The target is a thiol:disulfide interchange protein from Flavobacteriaceae.

Target sequence: MRTLILIAAIVFSSFSFSQKTLKNVSLQTLEGKLITMKSMLTNEVTVLSLWSTKCAPCKKKLNAISKVYENWKNDTGVKFYAVSIDNTSEKNKIKSLVKSGNWNFDVLLDGDKNLRKALGVRMVPLTLVIKNNKIVYREAGYSKNSKQKLYKAIKKYSTARSYASL

Starting binder sequence: SQLERIRRLLEEYERYLERFRRGENREEIEREFRRDERELERMFREYMRRNGLTGGWFDFDDDFDLDEEYLENVLNFNQQFLEELAQ

Predicted structure:
């Protein structure tokens, strides 16, 4: 235990903490239009949720988020994007899942694998909270506590805090 | 310890990046990298199980070439994974 704490401290000091700036990659809308990361990111908090049609935990998470997203958006100004890592040939299946899940957030496709490559992603679900073009929160996987942890991160970095200071 | 195993594996990824930059045999680097990816997957699945997390691991697909940018991004992802374990 003391050895693990010392190792963790050494690792943190050796890699001066720097929140990773998000590369400006292009994604696709379900209609096939290109959209850039820069055009998606505003001064509001943005959430990117990477998912796959083959990922049951991903769909469970997105179904849970859809039930609270309007409240979260009204409360914090957050913009939520579900970014599929599926091949473009899966577009019709993605549309079907969006409809059956009543997903009220934007759904995009990383069909060229540009975001996946830029992040070094090997697993889904992956949840990123972005503020000022930087990743400020990250969670790999999904658990019963994931929704609560995500909302806490969204509130921590929300423009509502900045707006309230006006 | 699990953190020590992950740390040693990350040292090998840094060596892959150095070898790649020196122009060493790309096929050999890729073969060794894929072997280490399988070990990292097993360690990550254990972390997920212990923390009550679920998810899927995605291997390299055949259309994705190993390059310097990807190695750097994988190393950064692995470092963030180590940070999560330390919390």

Every structure and binding effect here is a computed estimate, not a measurement.

## Mutant 1

In the starting binder, our first template, Glu69 and Glu84 form salt bridges with target Lys23 and Arg138, while Asn73 hydrogen-bonds to the target backbone at Lys117 and Ala118. How does Glu69→Lys/Asn73→His/Glu84→Lys affect the favourability of binding?

It is predicted to go down, so the template stays. The binder shifts, both salt bridges vanish, and His73 keeps the bond to Ala118 but not Lys117. Lysines probably suit these positively charged partners poorly.

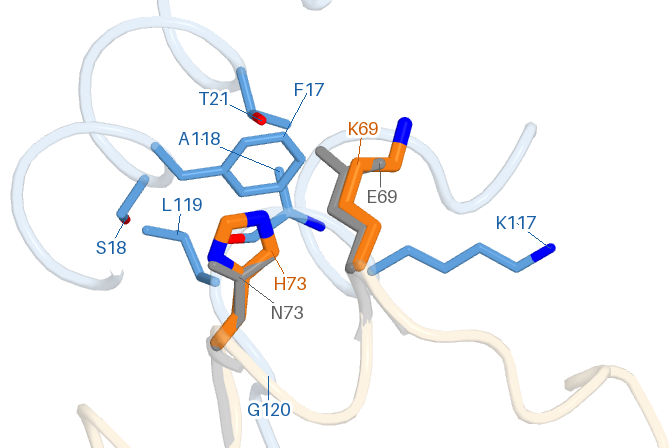
Asn73→His and Glu69→Lys near target Phe17, Ser18 and Ala118, overlaid on the new pose, with old side chains gray, new ones orange and target residues blue. Each close-up shows one of several predicted models, with close polar atoms joined by dashes; the description keeps to bonds found in a majority of the models.

## Mutant 2

Binder loop residue Asp59 has no steady partner on the target. What is the expected effect of Asp59→Phe?

It is expected to enhance binding, and this mutant becomes the template. Phe59 lies against target Ile85, Arg116 and Val121 through Val124, and forms a backbone hydrogen bond with Arg122. The loop shifts, with Phe59 largely taking over from its neighbour Phe58. A ring likely suits this mostly nonpolar patch better than a carboxylate.

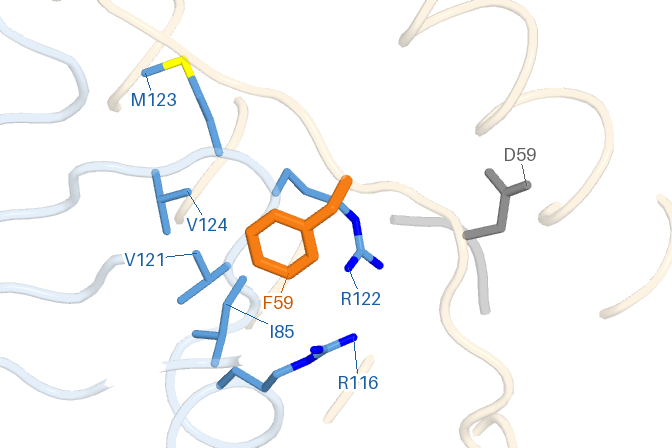
Asp59→Phe beside target Ile85 and Val121 through Val124, overlaid on the new pose.

## Mutant 3

On the binder's third helix, Tyr70 touches target Lys117 and Arg122, Phe77 covers Gly120 through Met123, Leu126 and Arg138, and Phe81 meets Met123 and Ala140. How would you rate Tyr70→Asp/Phe77→Trp/Phe81→Tyr?

Most likely harmful to predicted binding; the template stands. Asp70 only grazes target Lys117, and both new rings leave Met123 as the binder shifts. The bulkier rings may fit poorly, though losing Tyr70 could matter as much.

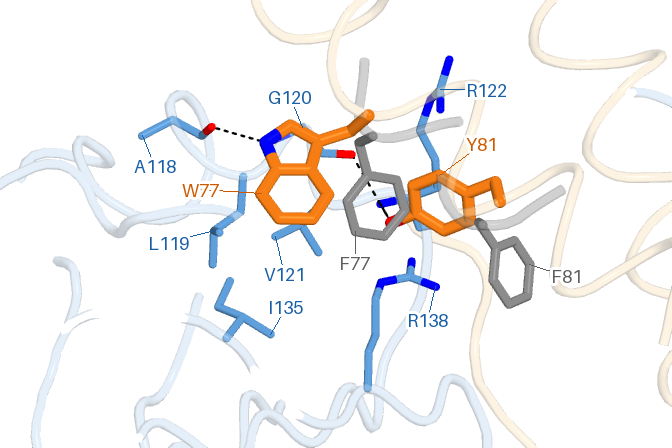
Phe77→Trp and Phe81→Tyr near target Gly120, Arg122 and Arg138, overlaid on the new pose.

## Mutant 4

Binder Asn73 bonds to the target backbone, Phe77 covers the patch around target Met123, and Gln80 leans on Arg138. Does Asn73→Leu/Phe77→Glu/Gln80→Glu bind more tightly than the template?

No, it is predicted to bind far less tightly and is dropped. No reliable placement emerges. Plausibly, leucine cannot replace asparagine's side-chain hydrogen bonds, and glutamate is costly to bury where a ring sat.

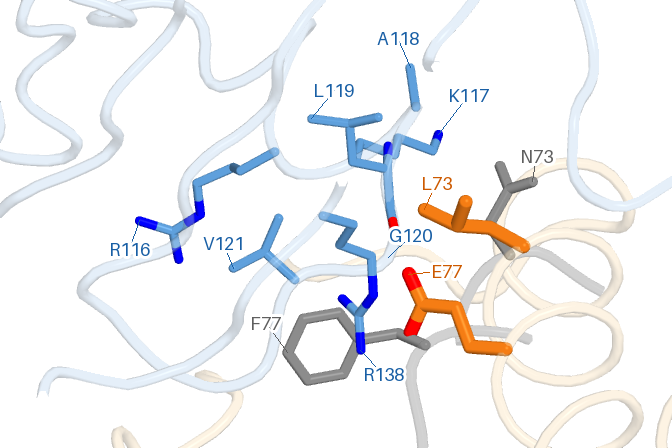
Phe77→Glu and Asn73→Leu, laid onto the template's pose near target Lys117, Ala118 and Gly120.

## Mutant 5

Binder Phe59 sits against target Ile85 and Val124, Glu69 pairs with Lys23, and Asn73 bonds to the backbone of Lys117 and Ala118. Does Phe59→Trp/Glu69→Lys/Asn73→Tyr hurt binding?

Yes, predicted binding suffers badly, and the template is kept. The binding position becomes uncertain, so contacts cannot explain the loss. Oversized rings and the reversed charge are all suspects.

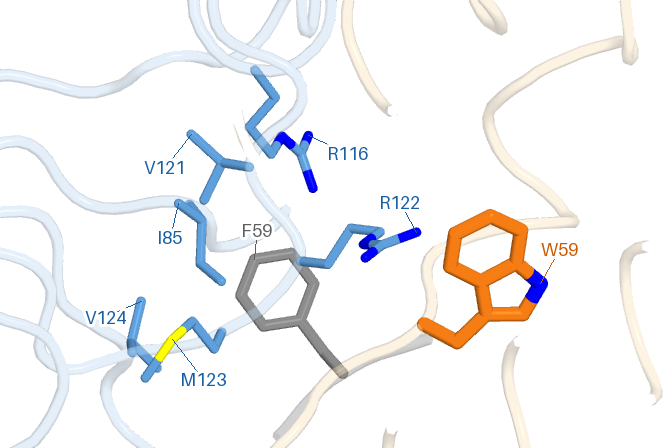
Phe59→Trp with target Ile85, Arg116 and Val121 through Val124.

## Mutant 6

Binder loop residue Trp57 rests on target Ser52, Lys54, Cys55 and Val124, and bonds backbone to backbone with Val124. Is there any binding penalty from Trp57→Gln?

Yes, a penalty is predicted, so Trp57 stays. Gln57 keeps the backbone bond and adds a hydrogen bond to target Ser52, but the packing is lost and the binder shifts. A polar contact apparently cannot replace the broad indole surface.

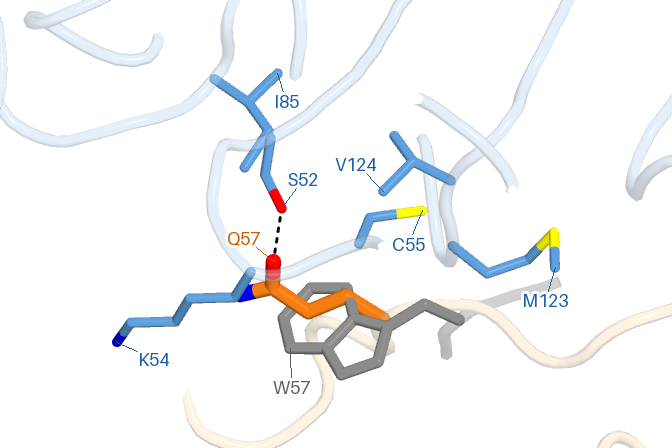
Trp57→Gln beside target Ser52, Lys54, Cys55 and Val124.

## Mutant 7

Binder Glu69 pairs with target Lys23, Gln79 has no lasting contact, and Phe81 touches Met123 and Ala140. How does Glu69→Ile/Gln79→Glu/Phe81→Tyr affect the favourability of binding?

It falls sharply in the prediction, leaving the template in place. Without a trustworthy arrangement, the cause is unclear. Isoleucine cannot form the salt bridge, and tyrosine's hydroxyl may be unwelcome at a nonpolar contact.

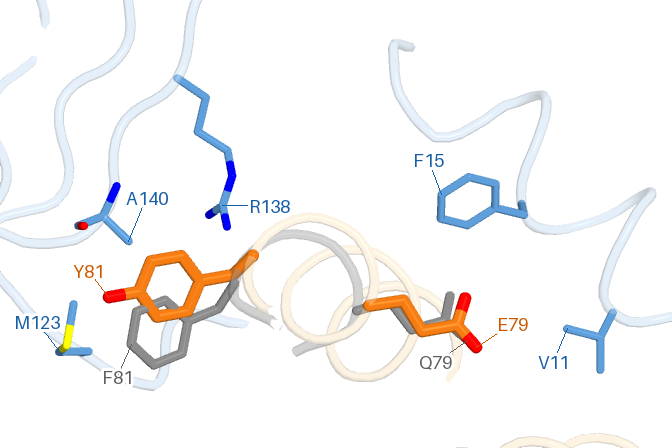
Phe81→Tyr and Gln79→Glu, laid onto the template's pose near target Met123, Arg138 and Ala140.

## Mutant 8

Binder loop residue Phe64 lies against target Lys113, Arg116 and Lys117, while Leu53 and Leu82 make no steady target contact. What effect is expected from Leu53→Ile/Phe64→Ile/Leu82→Phe?

Binding is expected to improve, and all three replacements enter the template. Ile64 still touches target Lys113 and Lys117, whereas Ile53 and Phe82 remain without partners. Binder Glu37 gains packing against target Arg122, while Phe60 and Asp62 lose hold of it. These contacts do not explain the gain, and no single replacement can be credited.

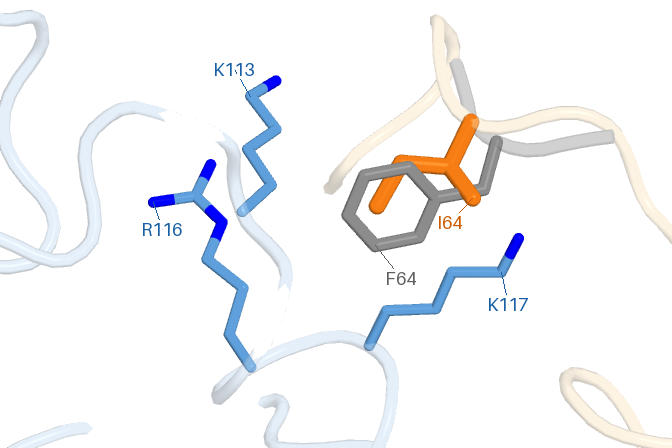
Phe64→Ile beside target Lys113, Arg116 and Lys117.

## Mutant 9

Binder Phe81, late in the third helix, contacts target Met123 and Ala140. How would you rate Phe81→Leu?

Most likely neutral, as modelled, so the template is unchanged. Leu81 merely brushes target Ala140, while binder Glu84 gains contact with Arg138. The ring's packing here seems dispensable.

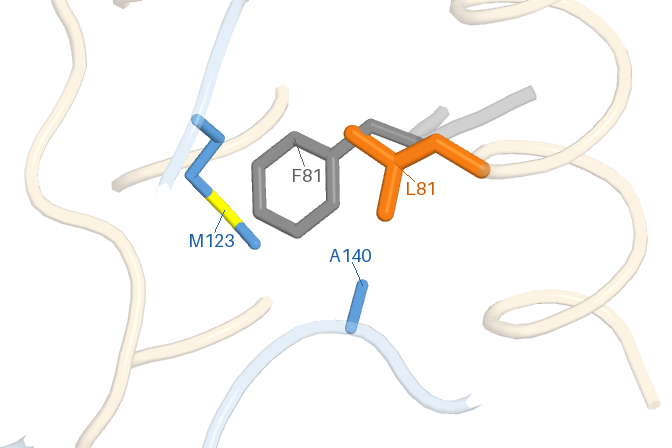
Phe81→Leu beside target Met123 and Ala140.

## Mutant 10

Glu37, on the binder's second helix, packs and pairs with target Arg122. Binder Thr54 hardly reaches target Tyr142, and Trp57 covers the patch around Cys55. Does Glu37→Asp/Thr54→Ser/Trp57→Gln bind more tightly than the template?

No, the prediction is weaker binding, and the mutant is set aside. Asp37 keeps the salt bridge without the packing, and Ser54 takes over binder Gly55's backbone bond to target Tyr142. Gln57 again loses the ring's contacts, a likely cause given its effect alone.

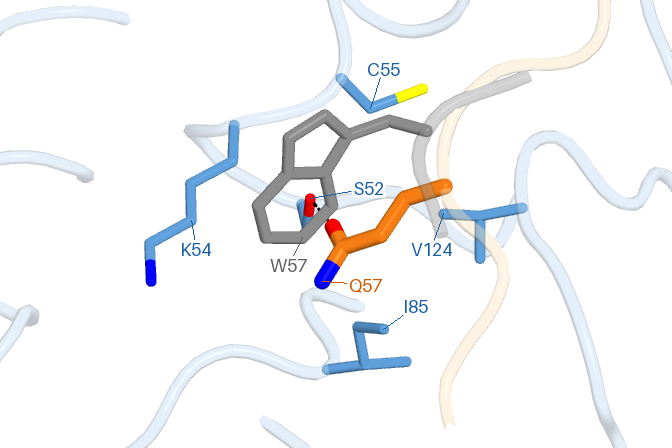
Trp57→Gln near target Ser52, Lys54, Cys55 and Val124.

## Mutant 11

Gln2, at the start of the binder's first helix, makes no steady target contact. Does Gln2→Leu hurt binding?

No, it is predicted to be essentially neutral and is not carried forward. Leu2 finds no partner either, presumably being too far from the interface to matter.

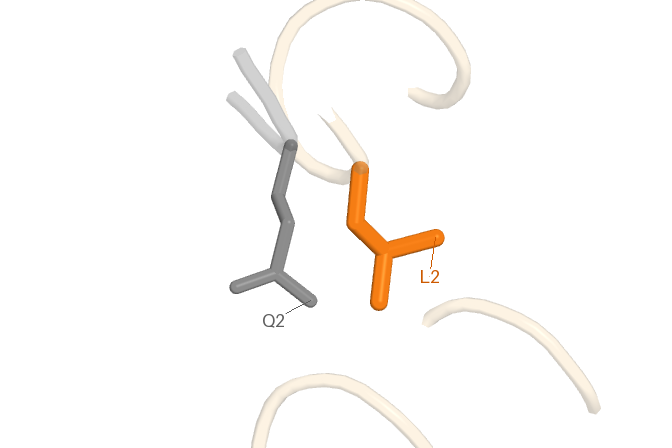
Gln2→Leu, with no target residue close enough to draw.

## Mutant 12

Binder Phe77 lies across target Gly120 through Met123 and touches Leu126. Does Phe77→Met carry a binding penalty?

Yes, a large predicted one, so Phe77 stays. Met77 keeps target Gly120 and Leu126 and reaches Leu119 and Arg138, but leaves Val121, Arg122 and Met123. Being hydrophobic is evidently not enough; the flat phenyl shape probably matches this surface.

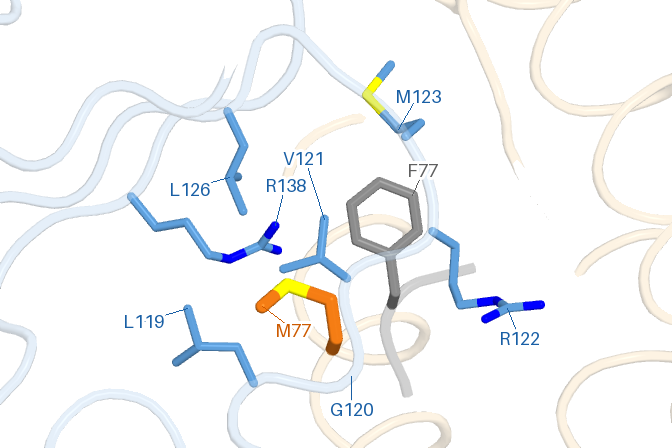
Phe77→Met among target Leu119 through Met123, Leu126 and Arg138.

## Mutant 13

Binder Phe58 touches target Met123, Phe59 fills the patch by Ile85 and Val124, and Tyr70 contacts Lys117 and Arg122. How does Phe58→Tyr/Phe59→Asn/Tyr70→Asn affect the favourability of binding?

The computed favourability drops, and the template remains. Both asparagines make only glancing contact. The binder shifts, letting Tyr58 take over target Ile85 and the backbone bond to Arg122, which probably compensates only partly for the lost rings.

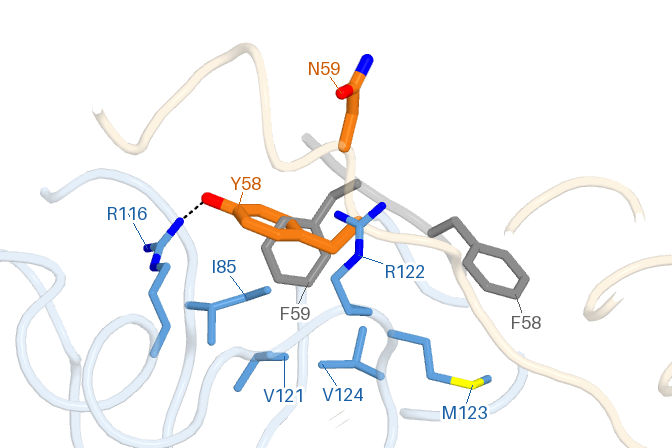
Phe58→Tyr and Phe59→Asn near target Ile85, Arg122 and Met123.

## Mutant 14

In the binder's loop, Phe58 touches target Met123, Phe59 packs by Ile85 and bonds to Arg122, and Ile64 meets Lys113 and Lys117. What is the expected effect of Phe58→Lys/Phe59→Tyr/Ile64→Tyr?

It is expected to diminish binding greatly and is discarded. Tyr64 keeps the same partners, but Lys58 has none, and Tyr59 moves toward target Lys54 and Cys55. Neither 58 nor 59 now holds Ile85 or Arg122, which may explain the size of the loss.

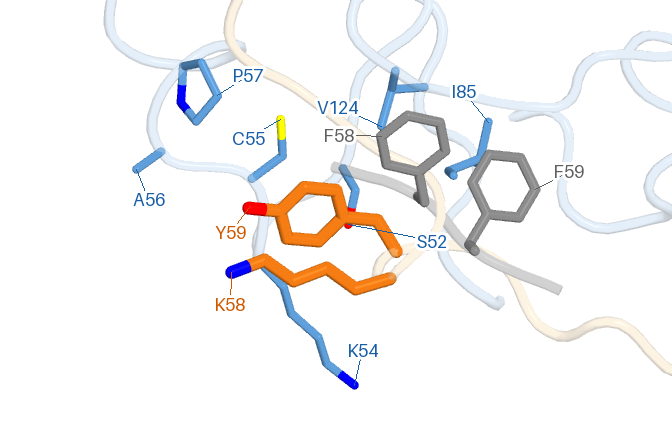
Phe59→Tyr and Phe58→Lys near target Lys54, Cys55 and Val124.

## Mutant 15

Binder Asp63 forms a salt bridge with target Lys113, Phe81 touches Met123 and Ala140, and Glu84 hydrogen-bonds to the Ala140 backbone. How would you rate Asp63→Ser/Phe81→Ile/Glu84→Ile?

Probably harmful, by prediction; the template holds. Ile81 keeps target Met123 and Ile84 leans on Arg138, but the hydrogen bond is gone, and binder positions 61 and 63 both lose salt bridges to target Lys113. Since position 81 tolerates leucine, the polar losses are the likelier cause.

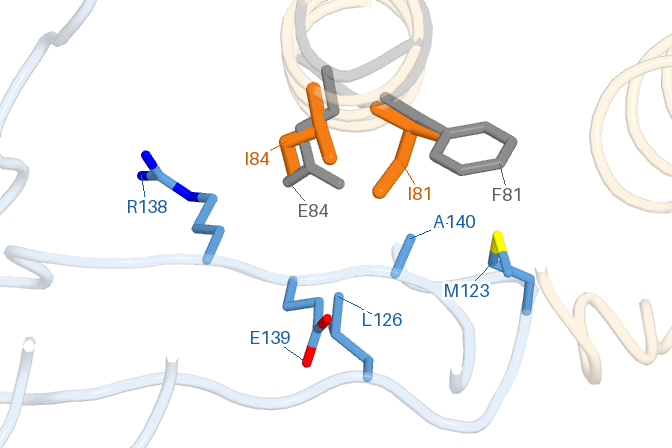
Glu84→Ile and Phe81→Ile near target Met123, Arg138 and Ala140.

## Mutant 16

Binder Asn73 bonds to the backbone of target Lys117 and Ala118, Gln80 bonds to Arg138, and Phe81 touches Met123 and Ala140. Does Asn73→Asp/Gln80→Asn/Phe81→Leu bind more tightly than the template?

No, predicted binding is far weaker, and the mutant is rejected. The binder docks differently, with Asp73 pairing with target Arg138 and Asn80 moving toward Glu139 through Ser143. Aspartate cannot donate hydrogen bonds as asparagine does, which may release the helix. Phe81→Leu, neutral alone, is the least likely cause.

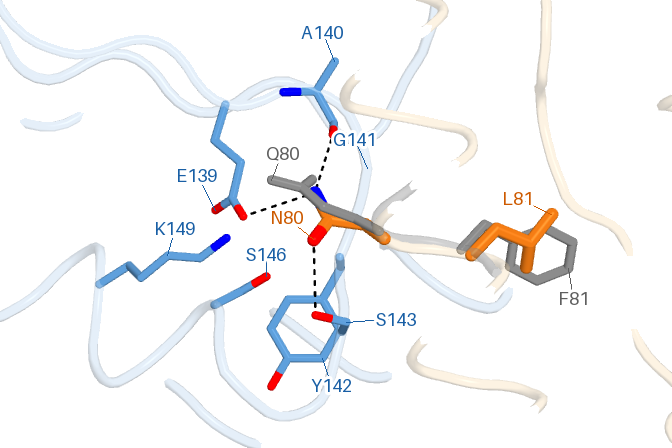
Gln80→Asn and Phe81→Leu near target Glu139 through Ser143, overlaid on the new pose.

## What the predictions favour

The best design is mutant 8, which carries Leu53→Ile/Asp59→Phe/Phe64→Ile/Leu82→Phe and is predicted to bind far better than the starting binder.

Final binder sequence: SQLERIRRLLEEYERYLERFRRGENREEIEREFRRDERELERMFREYMRRNGITGGWFFFDDDIDLDEEYLENVLNFNQQFFEELAQ

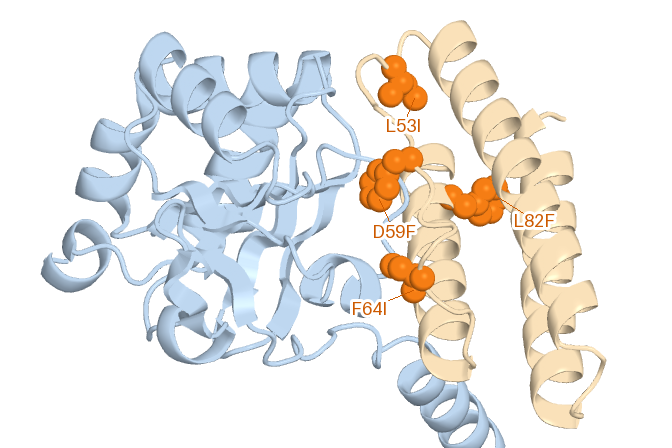
The final complex, with the target pale blue, the binder pale orange and side chains that differ from the start as orange spheres.

The predictions favour rings around the target's Gly120 to Val124 loop. Single replacements support binder Trp57 against target Cys55 and Val124, Phe59 against Ile85 and Val121 through Val124, and Phe77 across Gly120 through Met123. Backbone hydrogen bonds from binder residues 55, 57 and 59 also hold the loop in the model.

Around this core, the predictions favour acidic binder residues facing the target's positive charges: Glu37 for Arg122, Asp61 and Asp63 for Lys113, Asp67 for Lys117 and Glu69 for Lys23. They also favour keeping binder Tyr70, Asn73, Gln80 and Glu84 as hydrogen-bonding partners. This evidence is weaker, since these positions change only in combination or not at all. Binder positions 2 and 81 tolerate leucine.

On the same predictions, avoid trading the core rings for flexible or polar side chains, and be wary of enlarging them, removing the acidic residues or replacing Asn73.